Mutations in a minibinder against a YtkA-like domain

The target is a YtkA-like domain-containing protein from Pseudomonadota.

Target sequence: MTAIHLMPRAGLACLALALFFTNAYAAATDYRFELVEPEIAEGPEAIVAVRLIDERTKEPPVSGAIIFATRLDMAPEGMEAMTTAVEAMPSTEPGVYRFRTDLGMEGGWRFKLAAKLQREAETVQGELLLKAIP

Starting binder sequence: MSKEEIKKYRKYIIKWARGFVREGKKGVEVLGSEELEEEPKELKKLYKKLEKPGLSEEDFNKIDEELMKASKKLREKIFELA

Predicted complex (target, then binder):
């Protein structure tokens, strides 16, 4: 009975090859933004924070990005013209980017941002939905 | 509004206006686009008008509205080119 010897090796080889091929095809880097907190108290000094995630590695969040464009508006409520200022803040956590903003109305807000990574020629854009709550 | 309340309100608006100018300039510089060379200059001019002392409430609000529109348009173009 040689099945025990052949089965473990065959199973491991197939799984290992599939994992290696999957990793090779995922070598191209993809980045996305995600909200640290999707529900934020409304107010004139609200803090919006995002993480920059490398989809290949998932962790840690990517530090050193230059956020060079932001837009916060109420498009989710059908009020795209309702927009507010976004001011970048210092952050104490690598890979977390914080912004002071005026969430002056309860409801859905859309946060658009663009960043340049230190070693990438291309930019990364995000479009996130958050909710200003009482 | 009291004179003190108007002064605080104007400081707040001027603070955010400065932020709009800085972010717009940074976005154009990072993109390196010569197509957007004049828009940051116009935005900065509006900011300089807004921070001048002695503006009537009507003039202040008008300049602020123009600045907000200019900032929005510039930001939309930056996202398009990004």

All structures and binding effects described here come from computed models of the complex, not from measurements.

(1) The binder's Phe79, in helix 3, packs against the target's Ala69, Thr70, Lys112, Leu113 and Ala114, and its backbone hydrogen-bonds to the target's Gln125. What happens to binding if we change Phe79 to Asp? Prediction: Binding gets weaker, so the starting design stays. The model finds no reliable placement for this variant, probably because a small, charged side chain cannot replace a ring on this largely nonpolar patch.

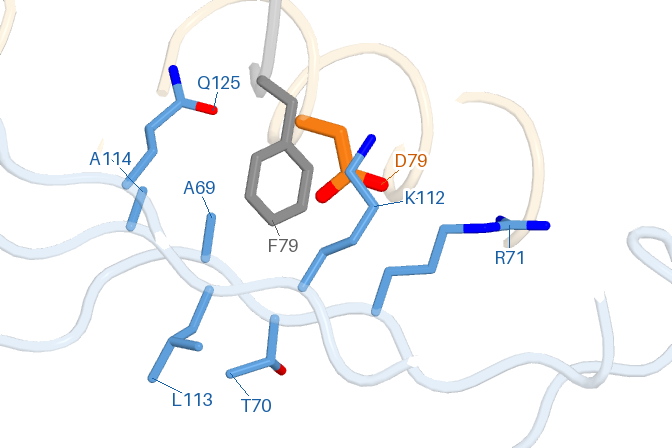
Phe79 to Asp, overlaid on the earlier pose near the target's Ala69, Leu113 and Ala114, with the old side chain gray, the new one orange and target residues blue. In every panel, a dashed line is a polar contact in that particular model; only those that persist from model to model count as bonds in the text.

(2) The binder's Val30, in helix 1, rests on the target's Phe68 and Lys116. Does Val30 to Gly favour or disfavour binding? Prediction: It disfavours binding, and Val30 stays. How this variant docks is uncertain. Glycine leaves no side chain to cover Phe68 and may also loosen the helix.

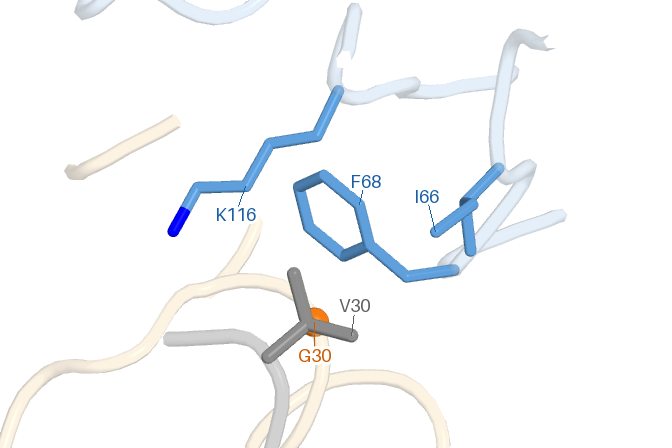
Val30 to Gly, with the target's Ile66, Phe68 and Lys116.

(3) The binder's Lys72, in helix 3, only grazes the target's Arg71. Does the Lys72 to Asp variant gain or lose affinity? Prediction: It gains affinity and becomes the best design so far. Asp72 forms a salt bridge with Arg71, so the likely benefit is that attraction replaces the repulsion between two positive charges.

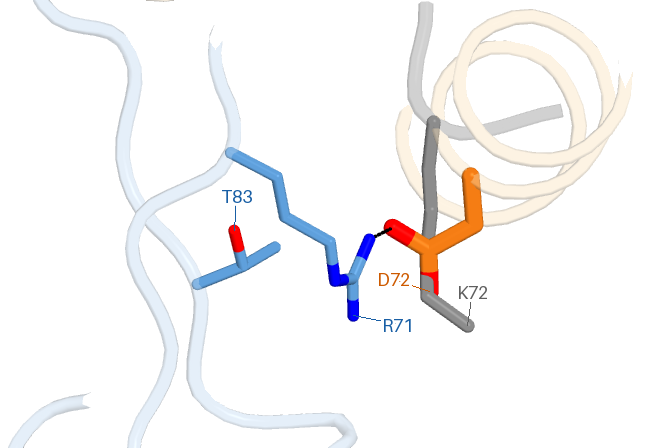
Lys72 to Asp, with the target's Arg71 and Thr83.

(4) The binder's Phe79 still covers the target's Ala69, Thr70, Lys112, Leu113 and Ala114. How does binding respond to Phe79 to Leu? Prediction: It weakens, and Phe79 is kept. Leucine reaches only Ala69 and Leu113, and the backbone hydrogen bond to the target's Gln125 disappears. Several contacts shift elsewhere too. Being hydrophobic seems insufficient here without the ring's size and shape.

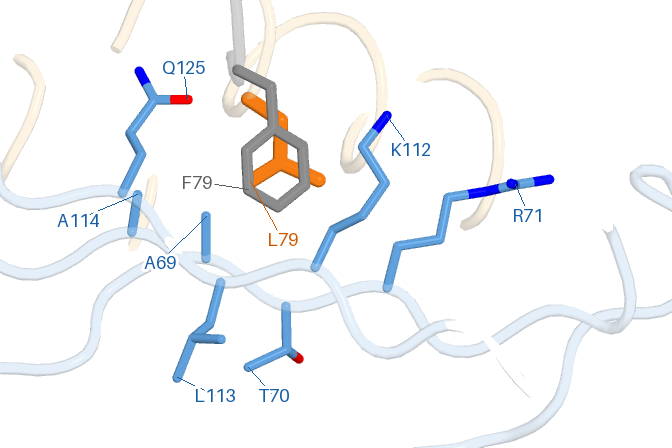
Phe79 to Leu, with the target's Ala69, Leu113 and Gln125.

(5) The binder's last residue, Ala82, touches the target's Phe68 and Gln125. Is Ala82 to Asn favourable or unfavourable for binding? Prediction: It is unfavourable, so alanine stays. Asn82 keeps both contacts and adds hydrogen bonds to the target's Thr123 and Gln125. These contacts do not explain the loss.

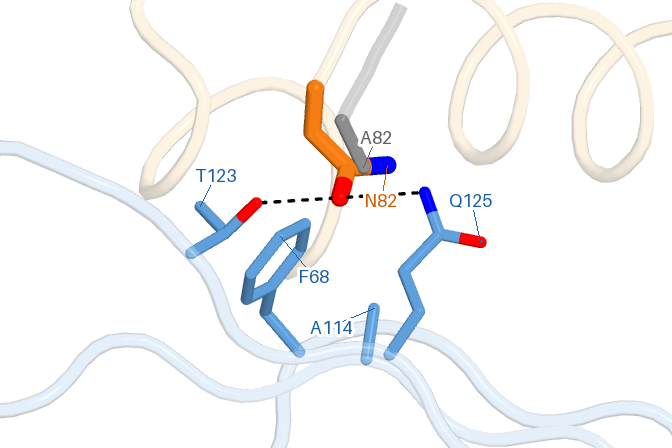
Ala82 to Asn, with the target's Phe68, Thr123 and Gln125.

(6) The binder's Val30 lies against the target's Phe68 and Lys116. Does affinity rise or fall with Val30 to Asp? Prediction: It falls sharply, and the mutation is dropped. Asp30 still meets Phe68 but loses Lys116. Among other shifts, the binder's Trp16 leaves the target's Ala85 and Thr101. Holding a negative charge against an aromatic ring, partly away from water, is probably costly.

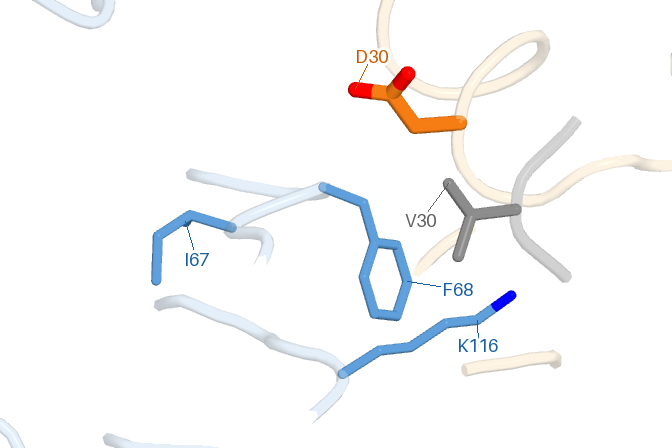
Val30 to Asp, with the target's Ile67, Phe68 and Lys116.

(7) The ring of the binder's Phe79 spans the target strands carrying Ala69 and Leu113. What happens to binding with Phe79 to Tyr? Prediction: It gets much weaker, and Phe79 remains. No dependable bound arrangement emerges. Tyrosine adds only a hydroxyl, which suggests that the site lacks either room or a hydrogen-bond partner at the ring's tip.

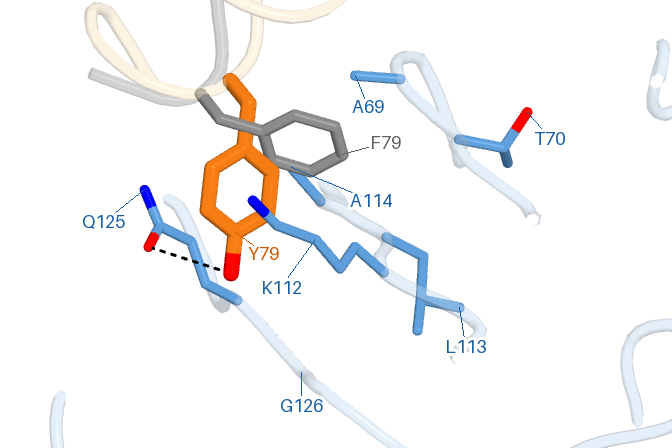
Phe79 to Tyr, with the target's Ala69, Lys112, Leu113 and Ala114.

(8) The binder's Phe20, in helix 1, sits on the target's loop residues Thr84 and Ala85. Does Phe20 to Lys help or hinder binding? Prediction: It hinders binding and is not kept. Lys20 makes no lasting contact with the target. The binder also loses the hydrogen bond from its Tyr12 to the target's Asp102 and the salt bridge from its Lys15 to the target's Glu45. The ring may therefore steady this whole stretch of helix against the target.

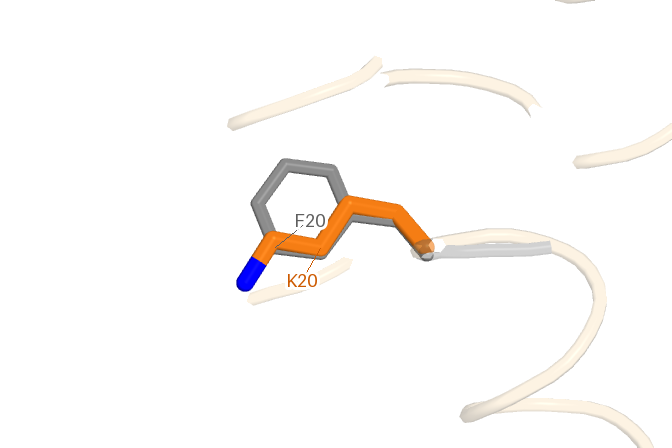
Phe20 to Lys, with the earlier binder overlaid on the new pose and no target residue near enough to draw.

(9) In the best design so far, the binder's Arg75, in helix 3, lies close to the target's Arg71, another positive charge. Does the Arg75 to Asn variant gain or lose affinity? Prediction: It gains affinity, and Asn75 is carried forward with Asp72. Asparagine hydrogen-bonds to the backbone of the target's Thr70. A neutral amide probably suits this spot because it offers a polar contact without repelling Arg71.

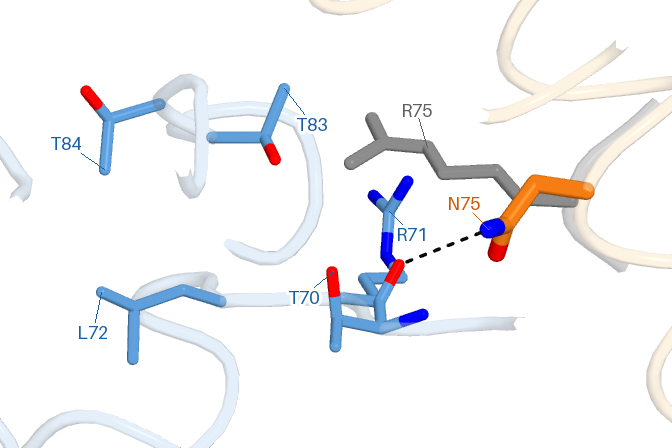
Arg75 to Asn, with the target's Thr70 and Arg71.

(10) The binder's Trp16, in helix 1, leans on the target's Ala85. What does Trp16 to Gln do to binding? Prediction: It improves greatly, making this the best design so far. Gln16 hydrogen-bonds to the target's Thr84 and to the backbone of Ala85. The binder's Tyr12 and Phe20 gain packing against the target's Asp102 and Thr83, respectively, and its Glu23 gains a hydrogen bond to the backbone of the target's Val86. The slimmer, polar side chain seems to satisfy the loop's polar groups while letting the helix settle against it.

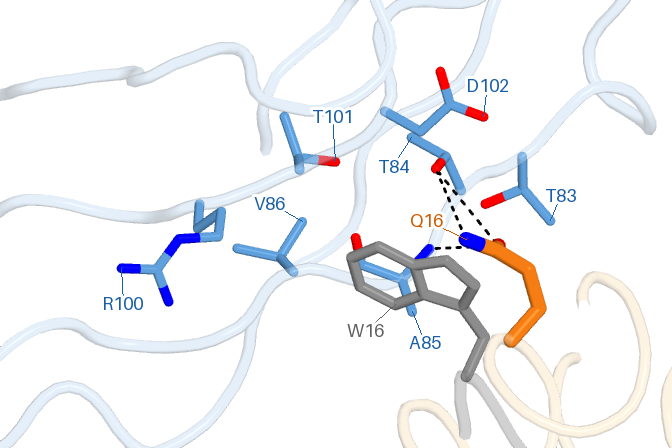
Trp16 to Gln, with the target's Thr84, Ala85, Val86 and Asp102.

(11) The binder's Ile78, in helix 3, packs against the target's Phe68. Does Ile78 to Trp favour or disfavour binding? Prediction: It strongly disfavours binding, so Ile78 stays. The variant cannot be placed on the target with confidence. Several binder side chains already surround Phe68, and a bulky indole probably crowds them.

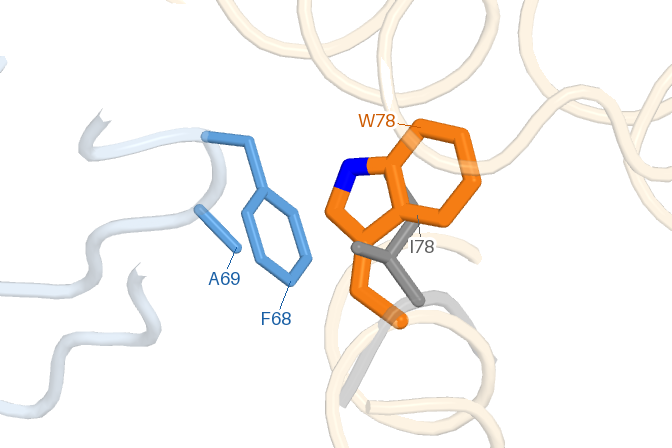
Ile78 to Trp, with the target's Phe68 and Ala69.

(12) The binder's Leu31, in helix 1, also touches the target's Phe68. Is affinity gained or lost with Leu31 to Val? Prediction: Neither; it is about the same, and Leu31 is retained. Valine still reaches Phe68, though the binder's Ala82 loses contact with the target's Gln125. A smaller hydrophobic side chain appears adequate here.

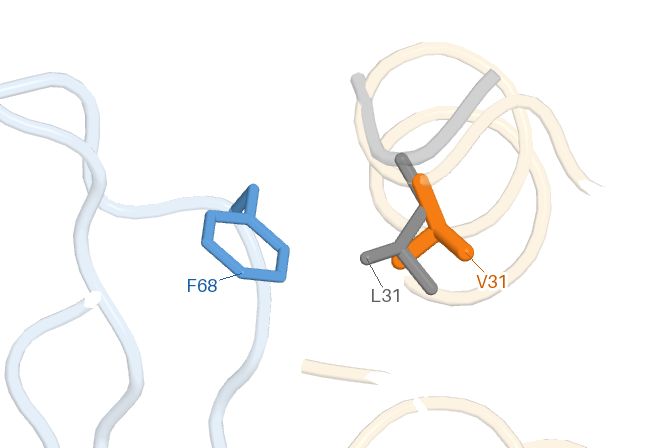
Leu31 to Val, with the target's Phe68.

(13) The binder's Arg22, in helix 1, just brushes the target's Glu87. What happens to binding if we go with Arg22 to Asn? Prediction: It is roughly unchanged, and Arg22 stays. Asn22 has no persistent target contact. Despite the opposite charges, the original contact was probably too marginal to contribute much.

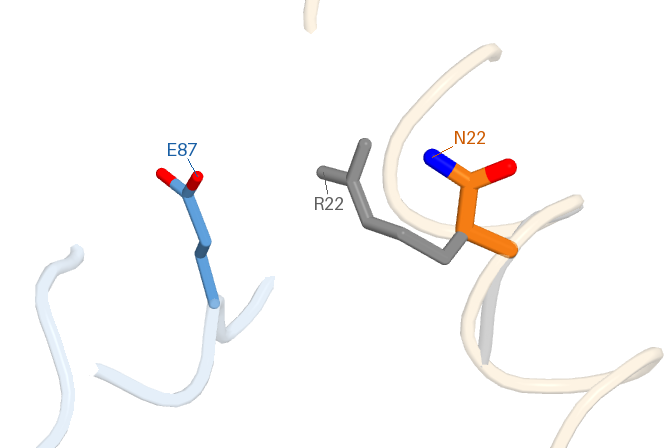
Arg22 to Asn, with the target's Glu87.

(14) The binder's Ile13, in helix 1, makes no consistent contact with the target. Does Ile13 to Thr work for or against binding? Prediction: It does neither, and the best design so far stands. Threonine also stays off the interface, which likely explains the lack of effect.

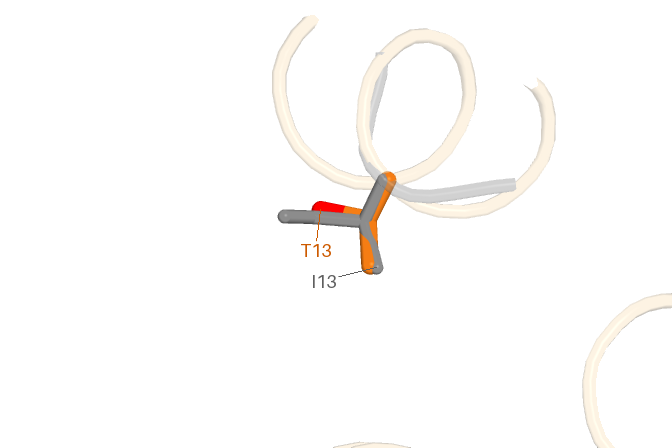
Ile13 to Thr, with no target residue near enough to draw.

(15) The binder's Phe20 now covers the target's Thr83, Thr84 and Ala85. Does the Phe20 to Asp variant gain or lose affinity? Prediction: It loses a great deal, so Phe20 is kept. Asp20 finds no stable partner, and the binder's Gln16 loses its hydrogen bond to Thr84. The binder's Glu23 shifts its hydrogen bonding from the target's Val86 to Thr70. Like lysine, aspartate seems unable to replace the ring's broad contact with this loop.

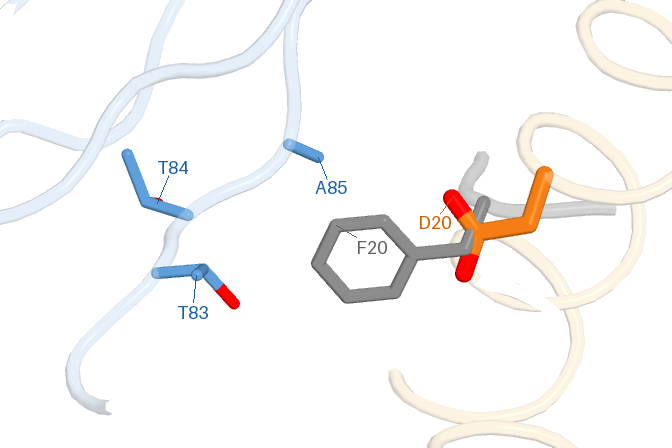
Phe20 to Asp, with the target's Thr83, Thr84 and Ala85.

(16) The binder's Val30 contacts the target's Phe68 and Lys116. How does binding change with Val30 to His? Prediction: Hardly at all, and Val30 remains. Histidine packs against the target's Ile66 and Phe68, and its backbone hydrogen-bonds to Lys116, while the binder's Ala82 loses touch with the target's Gln125. Taken with glycine and aspartate, this suggests that the position needs a largely uncharged side chain that can cover Phe68.

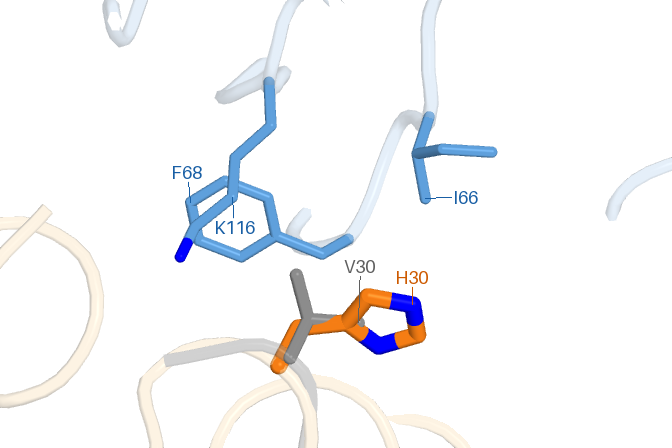
Val30 to His, with the target's Ile66, Phe68 and Lys116.

(17) The binder's Tyr12, in helix 1, both packs against and hydrogen-bonds to the target's Asp102. Does Tyr12 to Phe favour or disfavour binding? Prediction: It does neither, and Tyr12 stays. Phenylalanine keeps the packing without the hydrogen bond, so that bond probably adds little.

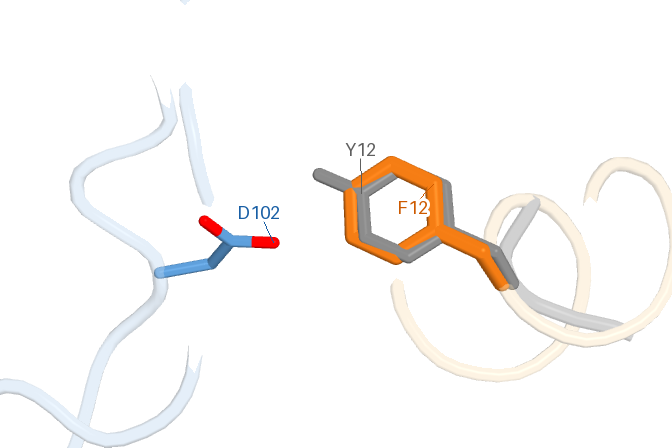
Tyr12 to Phe, with the target's Asp102.

The best design overall is variant 10, which combines Lys72 to Asp, Arg75 to Asn and Trp16 to Gln. It is predicted to bind far better than the starting design, and its interface is modelled with confidence.

Final binder sequence: MSKEEIKKYRKYIIKQARGFVREGKKGVEVLGSEELEEEPKELKKLYKKLEKPGLSEEDFNKIDEELMKASDKLNEKIFELA

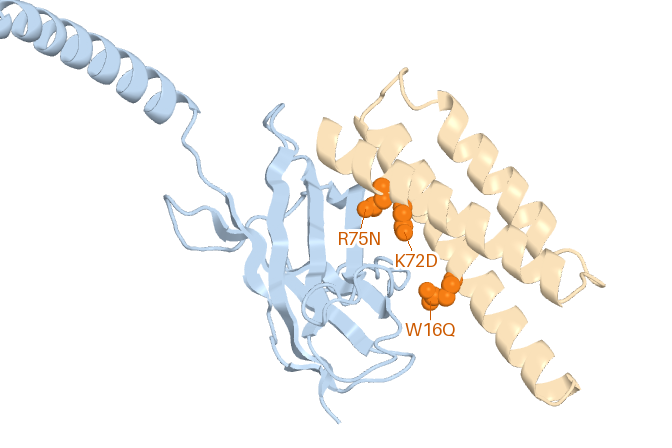
The whole final complex, with the target pale blue, the binder pale orange and the mutated side chains Gln16, Asp72 and Asn75 as orange spheres.

What does this target want from a binder? On its strands, the predictions favour closely fitted nonpolar packing. Binder position 79 does best with phenylalanine over the target's Ala69, Leu113 and Ala114. Around the target's Phe68, the binder's Val30, Leu31, Ile78 and Ala82 supply small to medium hydrophobic side chains, with histidine tolerated at 30 and valine at 31.

Along the target's loop from Thr83 to Val86, the predictions favour a ring at binder position 20 beside a hydrogen-bonding glutamine at 16. Near the target's Arg71, they favour an acidic side chain at binder position 72 and a neutral amide at 75. The mutations tried at binder positions 12, 13 and 22 make little difference.

The models argue against placing positive charge beside the target's Arg71. In the binder, they also disfavour charge at 20, glycine or aspartate at 30, tryptophan at 78, and aspartate, leucine or even tyrosine at 79. Asparagine at 82 is disfavoured too, a reminder that extra hydrogen bonds alone do not ensure stronger predicted binding.